Designing a minibinder against a bleomycin resistance protein

The target is a bleomycin resistance protein from Bacteroidota.

Target sequence: MLTDIHPKLPMRDKAATKAYYVDQLGFSLFGSADYAGYLMVGLDQIQIHFFEYADLDPLENYGQVYIRTNAIDELYQSFLDRNIPIHPNAPLETKPWGQREFSVLDPDSNLLTFGQGS

Starting minibinder: MKRAFAILERMRAVRKEISKNGSPALFQKFRELRAEFEEAVEEAGGTKDPDVREAVIDARYLDDLIARYEAYAASQ

Here is the predicted structure of the unmutated complex.
């Protein structure tokens, strides 16, 4: 009877992560913003948490999430309209296993993949 | 132009072929290019150069994607 999961990803700079997720991607702050070295954001039914790791080398960051959506084409177009960089190797594409998906990199090279099943 | 970038472009071309019709030969070709890429990164002095850093991040994305294509092909 597990009920929920919230990814915890590393961030080097809380202000930069906040600017990316809240100001660019449209997430909202979740919970209290008072905790040093920690950030919680939410959008719709999902949350993502971040722990501060100032010495992170982005090349050693394997943080990834797969975010399911019921409106992948609208989401992709909204990212393009807002000039959010799409990962150049991950444009919107339907894969042979039925997922229609695209990806972005956050400021710390965490990979966010958004996908919709067909 | 750094050798790592040339190899990355060849990896992207093989990825495009795999998305059309993956085969054991194409998956092996990708693995061989991936090994050459690692050598080219080392020749460039590792990841101190920002452009080399970007190429390494792109290559990791391709690793994940090719693994998913290979798993799909094996399940057919």
């Amino acid at each position: 009877m597990l009920t929920d999961i919230h990814p915890k990803l590393p961030m080097r700079d809380k202000a930069a992560t906040k600017a990316y997720y809240v100001d660019q991607l449209g997430f909202s702050l979740f919970g209290s913003a008072d905790y040093a070295g920690y950030l919680m954001v939410g959008l719709d039914q999902i949350q993502i948490h971040f722990f501060e790791y100032a010495d992170l080398d982005p090349l050693e960051n394997y943080g990834q999430v797969y975010i399911r959506t019921n409106a992948i084409d609208e989401l992709y177009q909204s990212f393009l309209d807002r000039n959010i960089p799409i990962h150049p190797n991950a444009p919107l594409e339907t894969k042979p296993w039925g997922q229609r998906e695209f990806s972005v990199l956050d400021p710390d090279s965490n990979l966010l993949t958004f996908g919709q099943g067909s | 132009m750094k050798r790592a970038f040339a190899i990355l472009e060849r990896m992207r071309a093989v990825r495009k072929e795999i998305s059309k019709n993956g085969s054991p030969a194409l998956f092996q070709k990708f693995r061989e290019l991936r090994a050459e890429f690692e050598e080219a990164v080392e020749e460039a002095g590792g990841t101190k150069d920002p452009d080399v850093r970007e190429a390494v991040i792109d290559a990791r994305y391709l690793d994940d994607l090719i693994a998913r294509y290979e798993a799909y092909a094996a399940s057919q």

Every structure and every effect on binding described here is computed, and none is measured.

The first step puts histidine in place of Asp58, in the binder's third helix, and predicted affinity increases greatly. The starting design cannot be placed reliably on the target. Now His58 rests against the target's loop residues His87 and Pro88, and makes a backbone hydrogen bond with Asn89. A flat, mostly neutral ring probably suits those two rings better than a carboxylate does. This design becomes the parent, the one we build on and compare against.

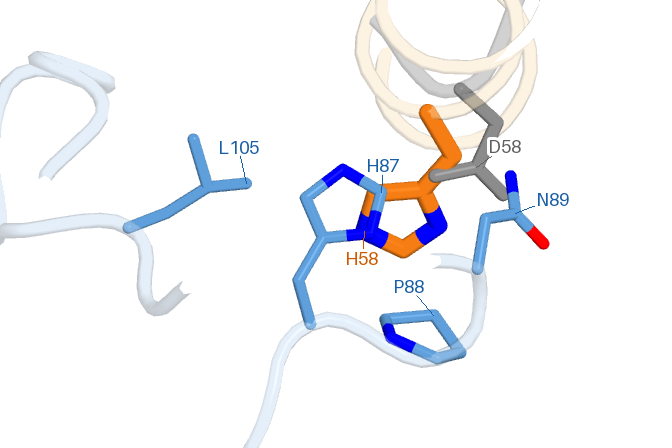
Histidine (orange) in place of Asp58 (gray), with the target's His87, Pro88, Asn89 and Leu105 in blue. Dashes in these pictures mark polar contacts in a single prediction; a bond that most other predictions lack is treated as absent in the text.

Next comes lysine in place of Ala67, in the same helix, for a predicted gain. Neither side chain keeps a steady hold on the target, so the contacts offer no explanation. Lys67 joins His58 in the parent.

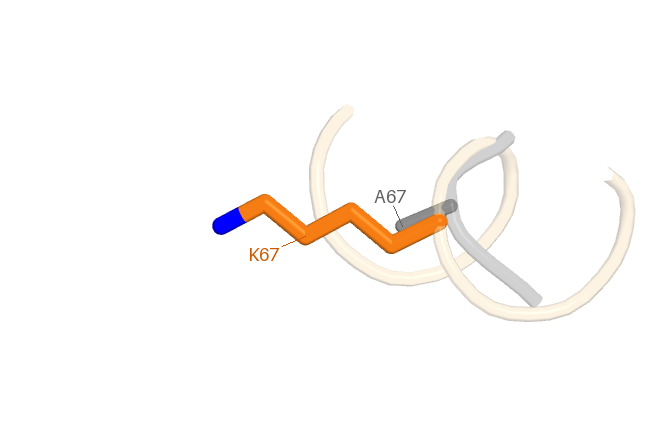
Lysine in place of Ala67, with no target residue near enough to show.

With valine in place of Ile7, in the binder's first helix, predicted affinity is essentially unchanged. Both residues stay clear of the target, and the parent keeps isoleucine.

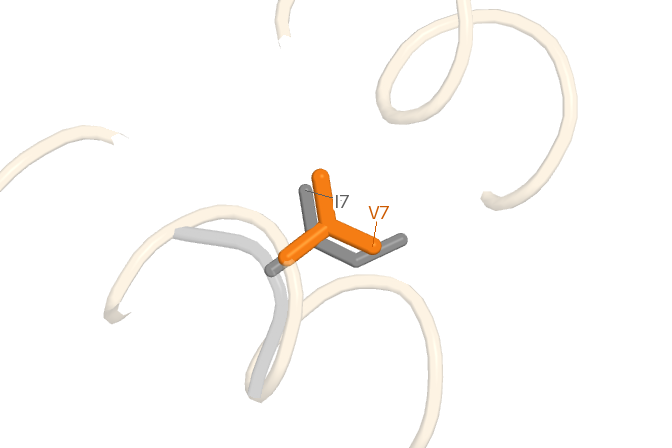
Valine in place of Ile7, with no target residue within drawing range.

Glutamine in place of the binder's His58 brings a large predicted loss. It retains the contacts with the target's Pro88 and Asn89 but lets go of His87. Further along, the binder's Tyr61 picks up the target's Leu111, while its Leu65 leaves Lys95 and Trp97 and its Arg68 loses a salt bridge to Glu101. The ring may help seat the whole helix, and histidine stays.

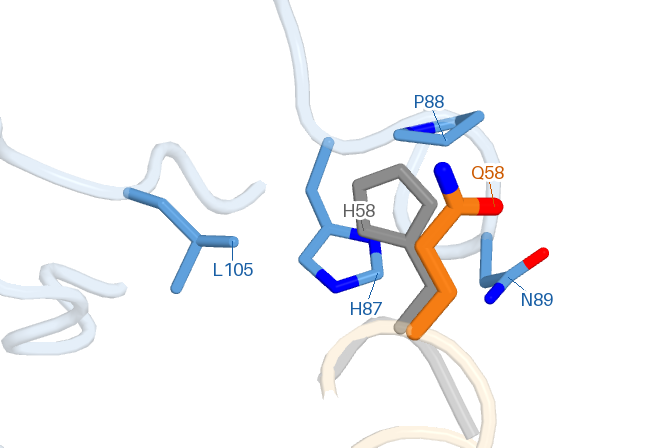
Glutamine in place of His58, beside the target's His87, Pro88 and Asn89.

Now we try tyrosine in place of Arg60, also in the third helix, and predicted affinity decreases sharply. The arginine hydrogen-bonds to the backbone of the target's Leu59 and Asn61 and lies against Tyr62. With tyrosine, no reliable binding arrangement emerges. A stiff ring with one hydroxyl presumably cannot replace a flexible side chain that donates several hydrogen bonds.

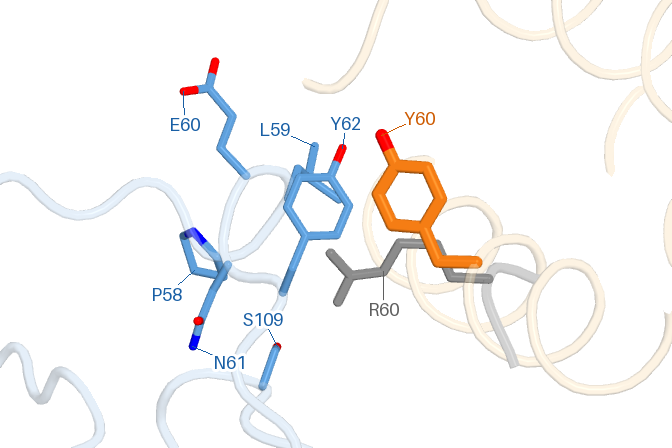
Tyrosine in place of Arg60, near the target's Leu59, Asn61 and Tyr62.

The next step changes the third helix with glutamate in place of Arg53, leucine in place of Val56, arginine in place of Ala59 and phenylalanine in place of Tyr69. The result is a large predicted loss. Arg53 forms a salt bridge with the target's Asp57, whereas glutamate sets one negative charge beside another. The other three positions keep their partners, though the binder's Leu65 slips off the target's Trp97. Charge reversal is the natural suspect, but it is not tested alone.

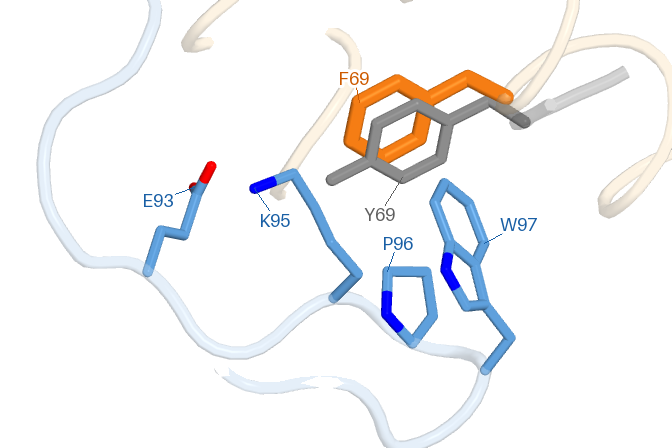
Phenylalanine in place of Tyr69, by the target's Lys95, Pro96 and Trp97.

Predicted affinity also decreases steeply with valine in place of Tyr61, midway along the third helix. The tyrosine covers the target's His87, Asn89 and Ala90. Valine trades Ala90 for Leu111, and the binder's Leu65 again parts from the target's Lys95 and Trp97. A small branched side chain probably cannot fill the space that the ring occupies.

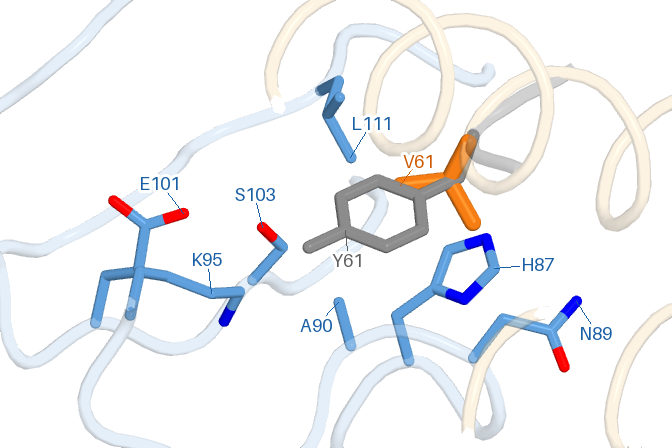
Valine in place of Tyr61, among the target's His87, Asn89, Ala90 and Leu111.

We then combine lysine in place of Arg12, leucine in place of Arg15, aspartate in place of Gly45 and arginine in place of His58, and see a large predicted loss. In the first helix, position 12 shifts its hydrogen bond from the target's Asn89 to the backbone of Pro88. Leu15 gives up a salt bridge to the target's Glu93, while also removing a positive charge near Lys95. The binder's loop position 45 makes no steady contact, and Arg58 keeps histidine's partners. The missing bridge or the missing ring could each contribute.

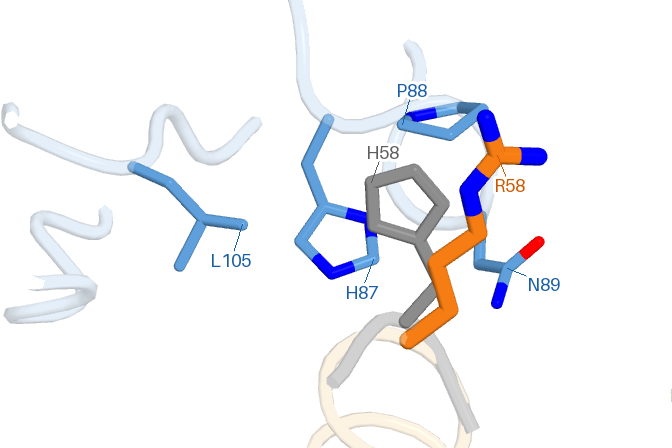
Arginine in place of His58, next to the target's His87, Pro88 and Asn89.

Asparagine in place of Ile57, in the third helix, decreases predicted affinity substantially. Isoleucine sits against the target's Leu59, while asparagine moves to Leu105 and hydrogen-bonds to His87. Meanwhile the binder's Arg53 loses its salt bridge and its His58 loses the backbone hydrogen bond. One new polar contact seems poor compensation at a site flanked by leucines.

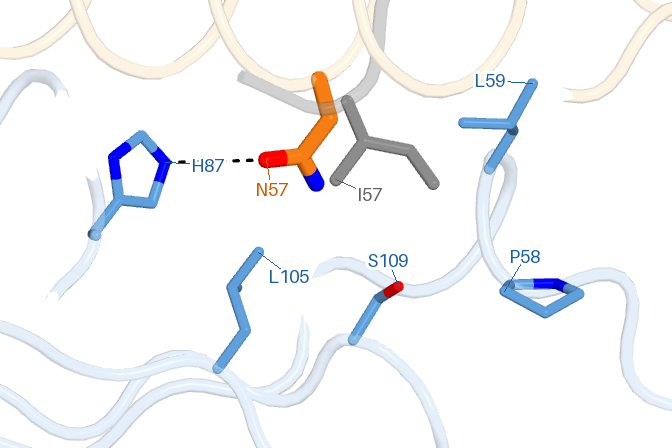
Asparagine in place of Ile57, with the target's Leu59, His87 and Leu105.

Next we have lysine in place of Leu8, aspartate in place of Ser19, leucine in place of Gly22 and asparagine in place of His58, which together give a predicted loss. Position 8, in the first helix, and position 22, in the following loop, make no lasting contact. Ser19 only grazes the target's Glu93, and aspartate brings a like charge near it. Asn58 keeps histidine's partners but has no ring. We cannot divide the blame, and the parent stands.

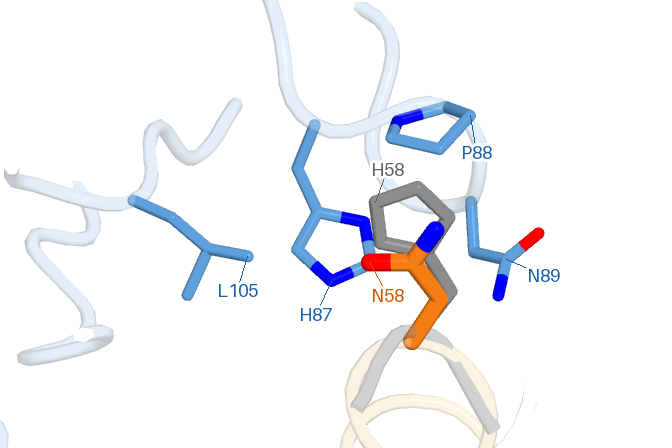
Asparagine in place of His58, facing the target's His87, Pro88 and Asn89.

Leucine in place of Met1, at the binder's tip, makes no real difference to predicted affinity. Neither residue engages the target. A new contact between the binder's Ile57 and the target's Ser109 brings no evident benefit, and methionine stays.

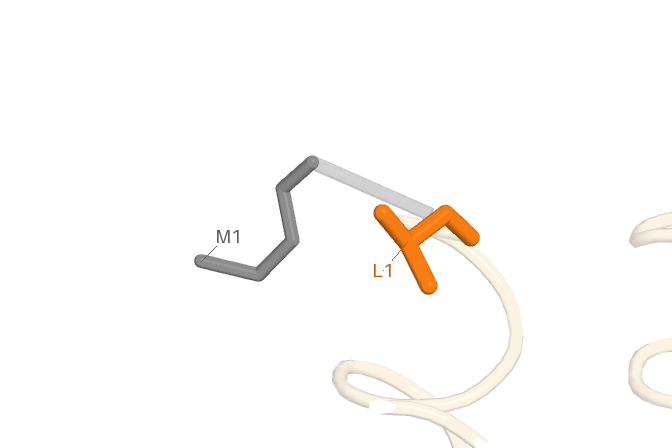
Leucine in place of Met1, with the old binder laid onto the new pose and no target residue close enough to draw.

Another step takes isoleucine in place of Thr47, threonine in place of Ala59, asparagine in place of Tyr61 and serine in place of Leu62. Predicted affinity decreases markedly. The binder's loop position 47 still touches the target's Leu59, and its position 59 had little contact to lose. Asn61, however, retains only the target's His87, and Ser62 swaps packing against Asn89 for a hydrogen bond. The binder's Arg60 also loses a hydrogen bond, and its Arg68 a salt bridge. Shrinking two central side chains is a plausible cause, though the mutations are not separated.

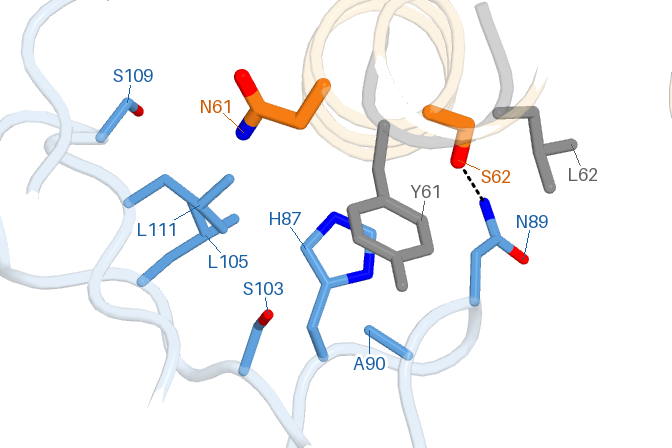
Asparagine in place of Tyr61 and serine in place of Leu62, near the target's His87, Asn89 and Ala90.

With leucine in place of Ala4, aspartate in place of Leu8, aspartate in place of Ser19 and proline in place of Gly22, we get a predicted gain. These lie in the first helix and the loop after it, and their own contacts do not explain it: three have no steady partner, and Asp19 sits near the target's like-charged Glu93. Elsewhere, the binder's Arg15 gains a hydrogen bond to the backbone of the target's Asn89, and its Ile57 reaches Leu105 and Ser109. Its Arg12 loses the bond to Asn89, and its Tyr69 leaves Lys95. The helices may be settling differently. All four mutations enter the parent, with none individually credited.

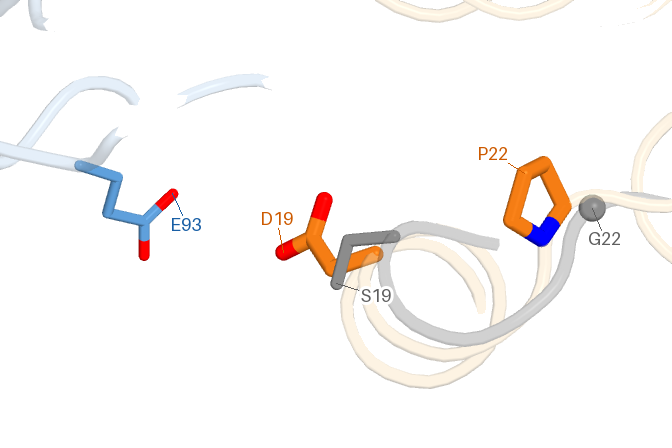
Aspartate in place of Ser19 and proline in place of Gly22, shown with the target's Glu93.

Glutamate in place of the binder's Tyr61 produces a large predicted loss. The packing on the target's His87, Asn89 and Ala90 gives way to a complex that cannot be modelled with confidence. Like valine and asparagine, glutamate lacks the broad aromatic face this site appears to need.

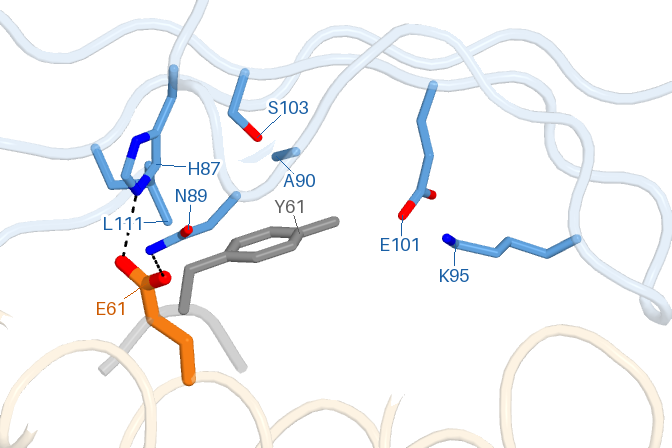
Glutamate in place of Tyr61, around the target's His87, Asn89 and Ala90.

Tryptophan in place of Tyr72, late in the third helix, leaves predicted affinity about level. Either ring lies against the target's Pro96 and Trp97, so extra bulk seems to add nothing. The parent keeps tyrosine.

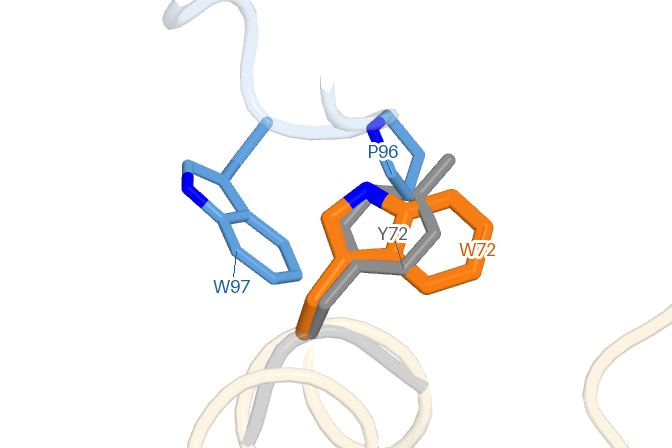
Tryptophan in place of Tyr72, against the target's Pro96 and Trp97.

For glutamate in place of Arg12, in the first helix, predicted affinity decreases. In this parent the arginine merely brushes the target's Asn89, and glutamate hydrogen-bonds to it. But the binder's His58 loses its own bond to Asn89, its Ile57 leaves the target's Leu105, and its Leu65 leaves Lys95. The new bond may come at the expense of the third helix's fit.

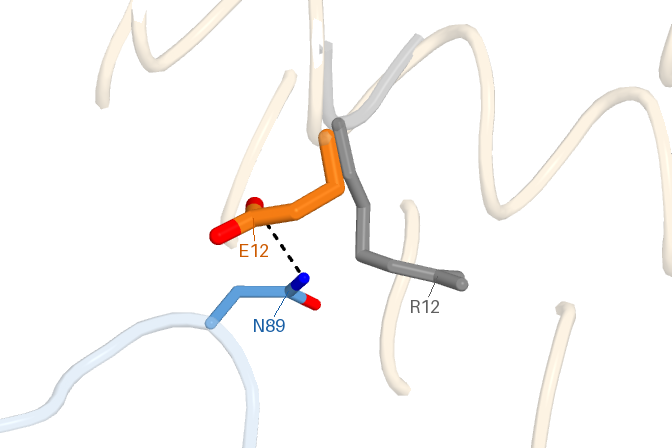
Glutamate in place of Arg12, beside the target's Asn89.

Now take serine in place of Asp19, leucine in place of Pro22, asparagine in place of His58 and glutamine in place of Lys67. The outcome is a predicted loss. Ser19 turns a likely repulsion from the target's Glu93 into a hydrogen bond, Asn58 keeps histidine's partners, and positions 22 and 67 still have none. The binder's Arg15 and Ile57 lose their contacts with the target's Asn89 and Leu105, respectively. Several earlier favorable changes are undone together, so we cannot single one out.

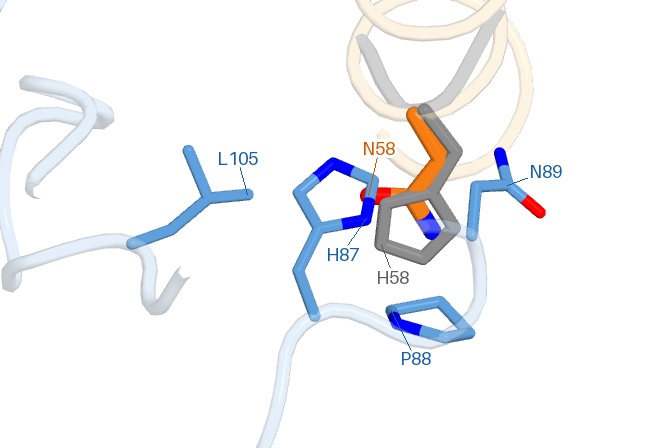
Asparagine in place of His58, with the target's His87, Pro88 and Asn89.

Tyrosine in place of the binder's His58 holds predicted affinity roughly steady. It preserves the contacts with the target's His87, Pro88 and Asn89 and adds Leu105. This supports the idea that a ring matters here, since every ringless residue tried, alone or in company, fares worse. Histidine stays.

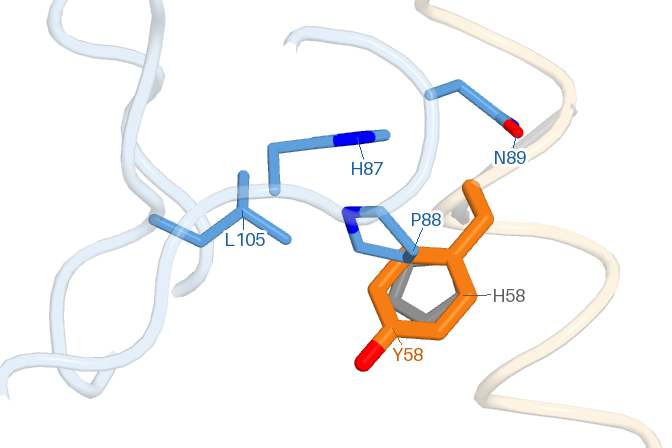
Tyrosine in place of His58, among the target's His87, Pro88, Asn89 and Leu105.

The best design overall carries Leu4, Asp8, Asp19, Pro22, His58 and Lys67. It has a confidently modelled interface and a large predicted gain over the start.

Final minibinder: MKRLFAIDERMRAVRKEIDKNPSPALFQKFRELRAEFEEAVEEAGGTKDPDVREAVIHARYLDDLIKRYEAYAASQ

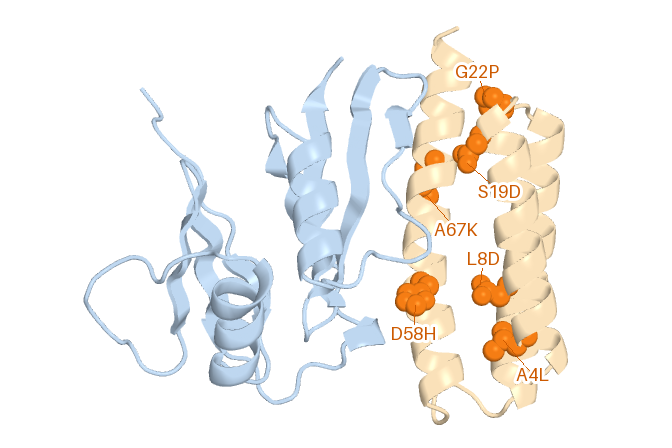
The whole final complex, with the target in pale blue, the binder in pale orange and side chains that differ from the start as orange spheres.

So what does this target want? The predictions favor an interface carried by the binder's third helix. At its center they favor histidine or tyrosine at 58, against the target's His87 and Pro88, and tyrosine at 61, over His87, Asn89 and Ala90. They favor a hydrophobic residue at 57, among the target's leucines, and arginine at 60 to bond with the target's backbone. With less direct evidence, they favor leucines at 62 and 65, aromatic rings at 69 and 72 against the target's Pro96 and Trp97, and arginines at 15, 53 and 68, paired with its Glu93, Asp57 and Glu101.

The predictions argue against acidic residues at binder positions 12, 58 and 61, and probably 53, against shrinking the ring at 61, and against giving up central packing for an extra hydrogen bond. Positions that never touch the target can still shift predicted affinity, so a mutation is best judged by what happens to the whole design.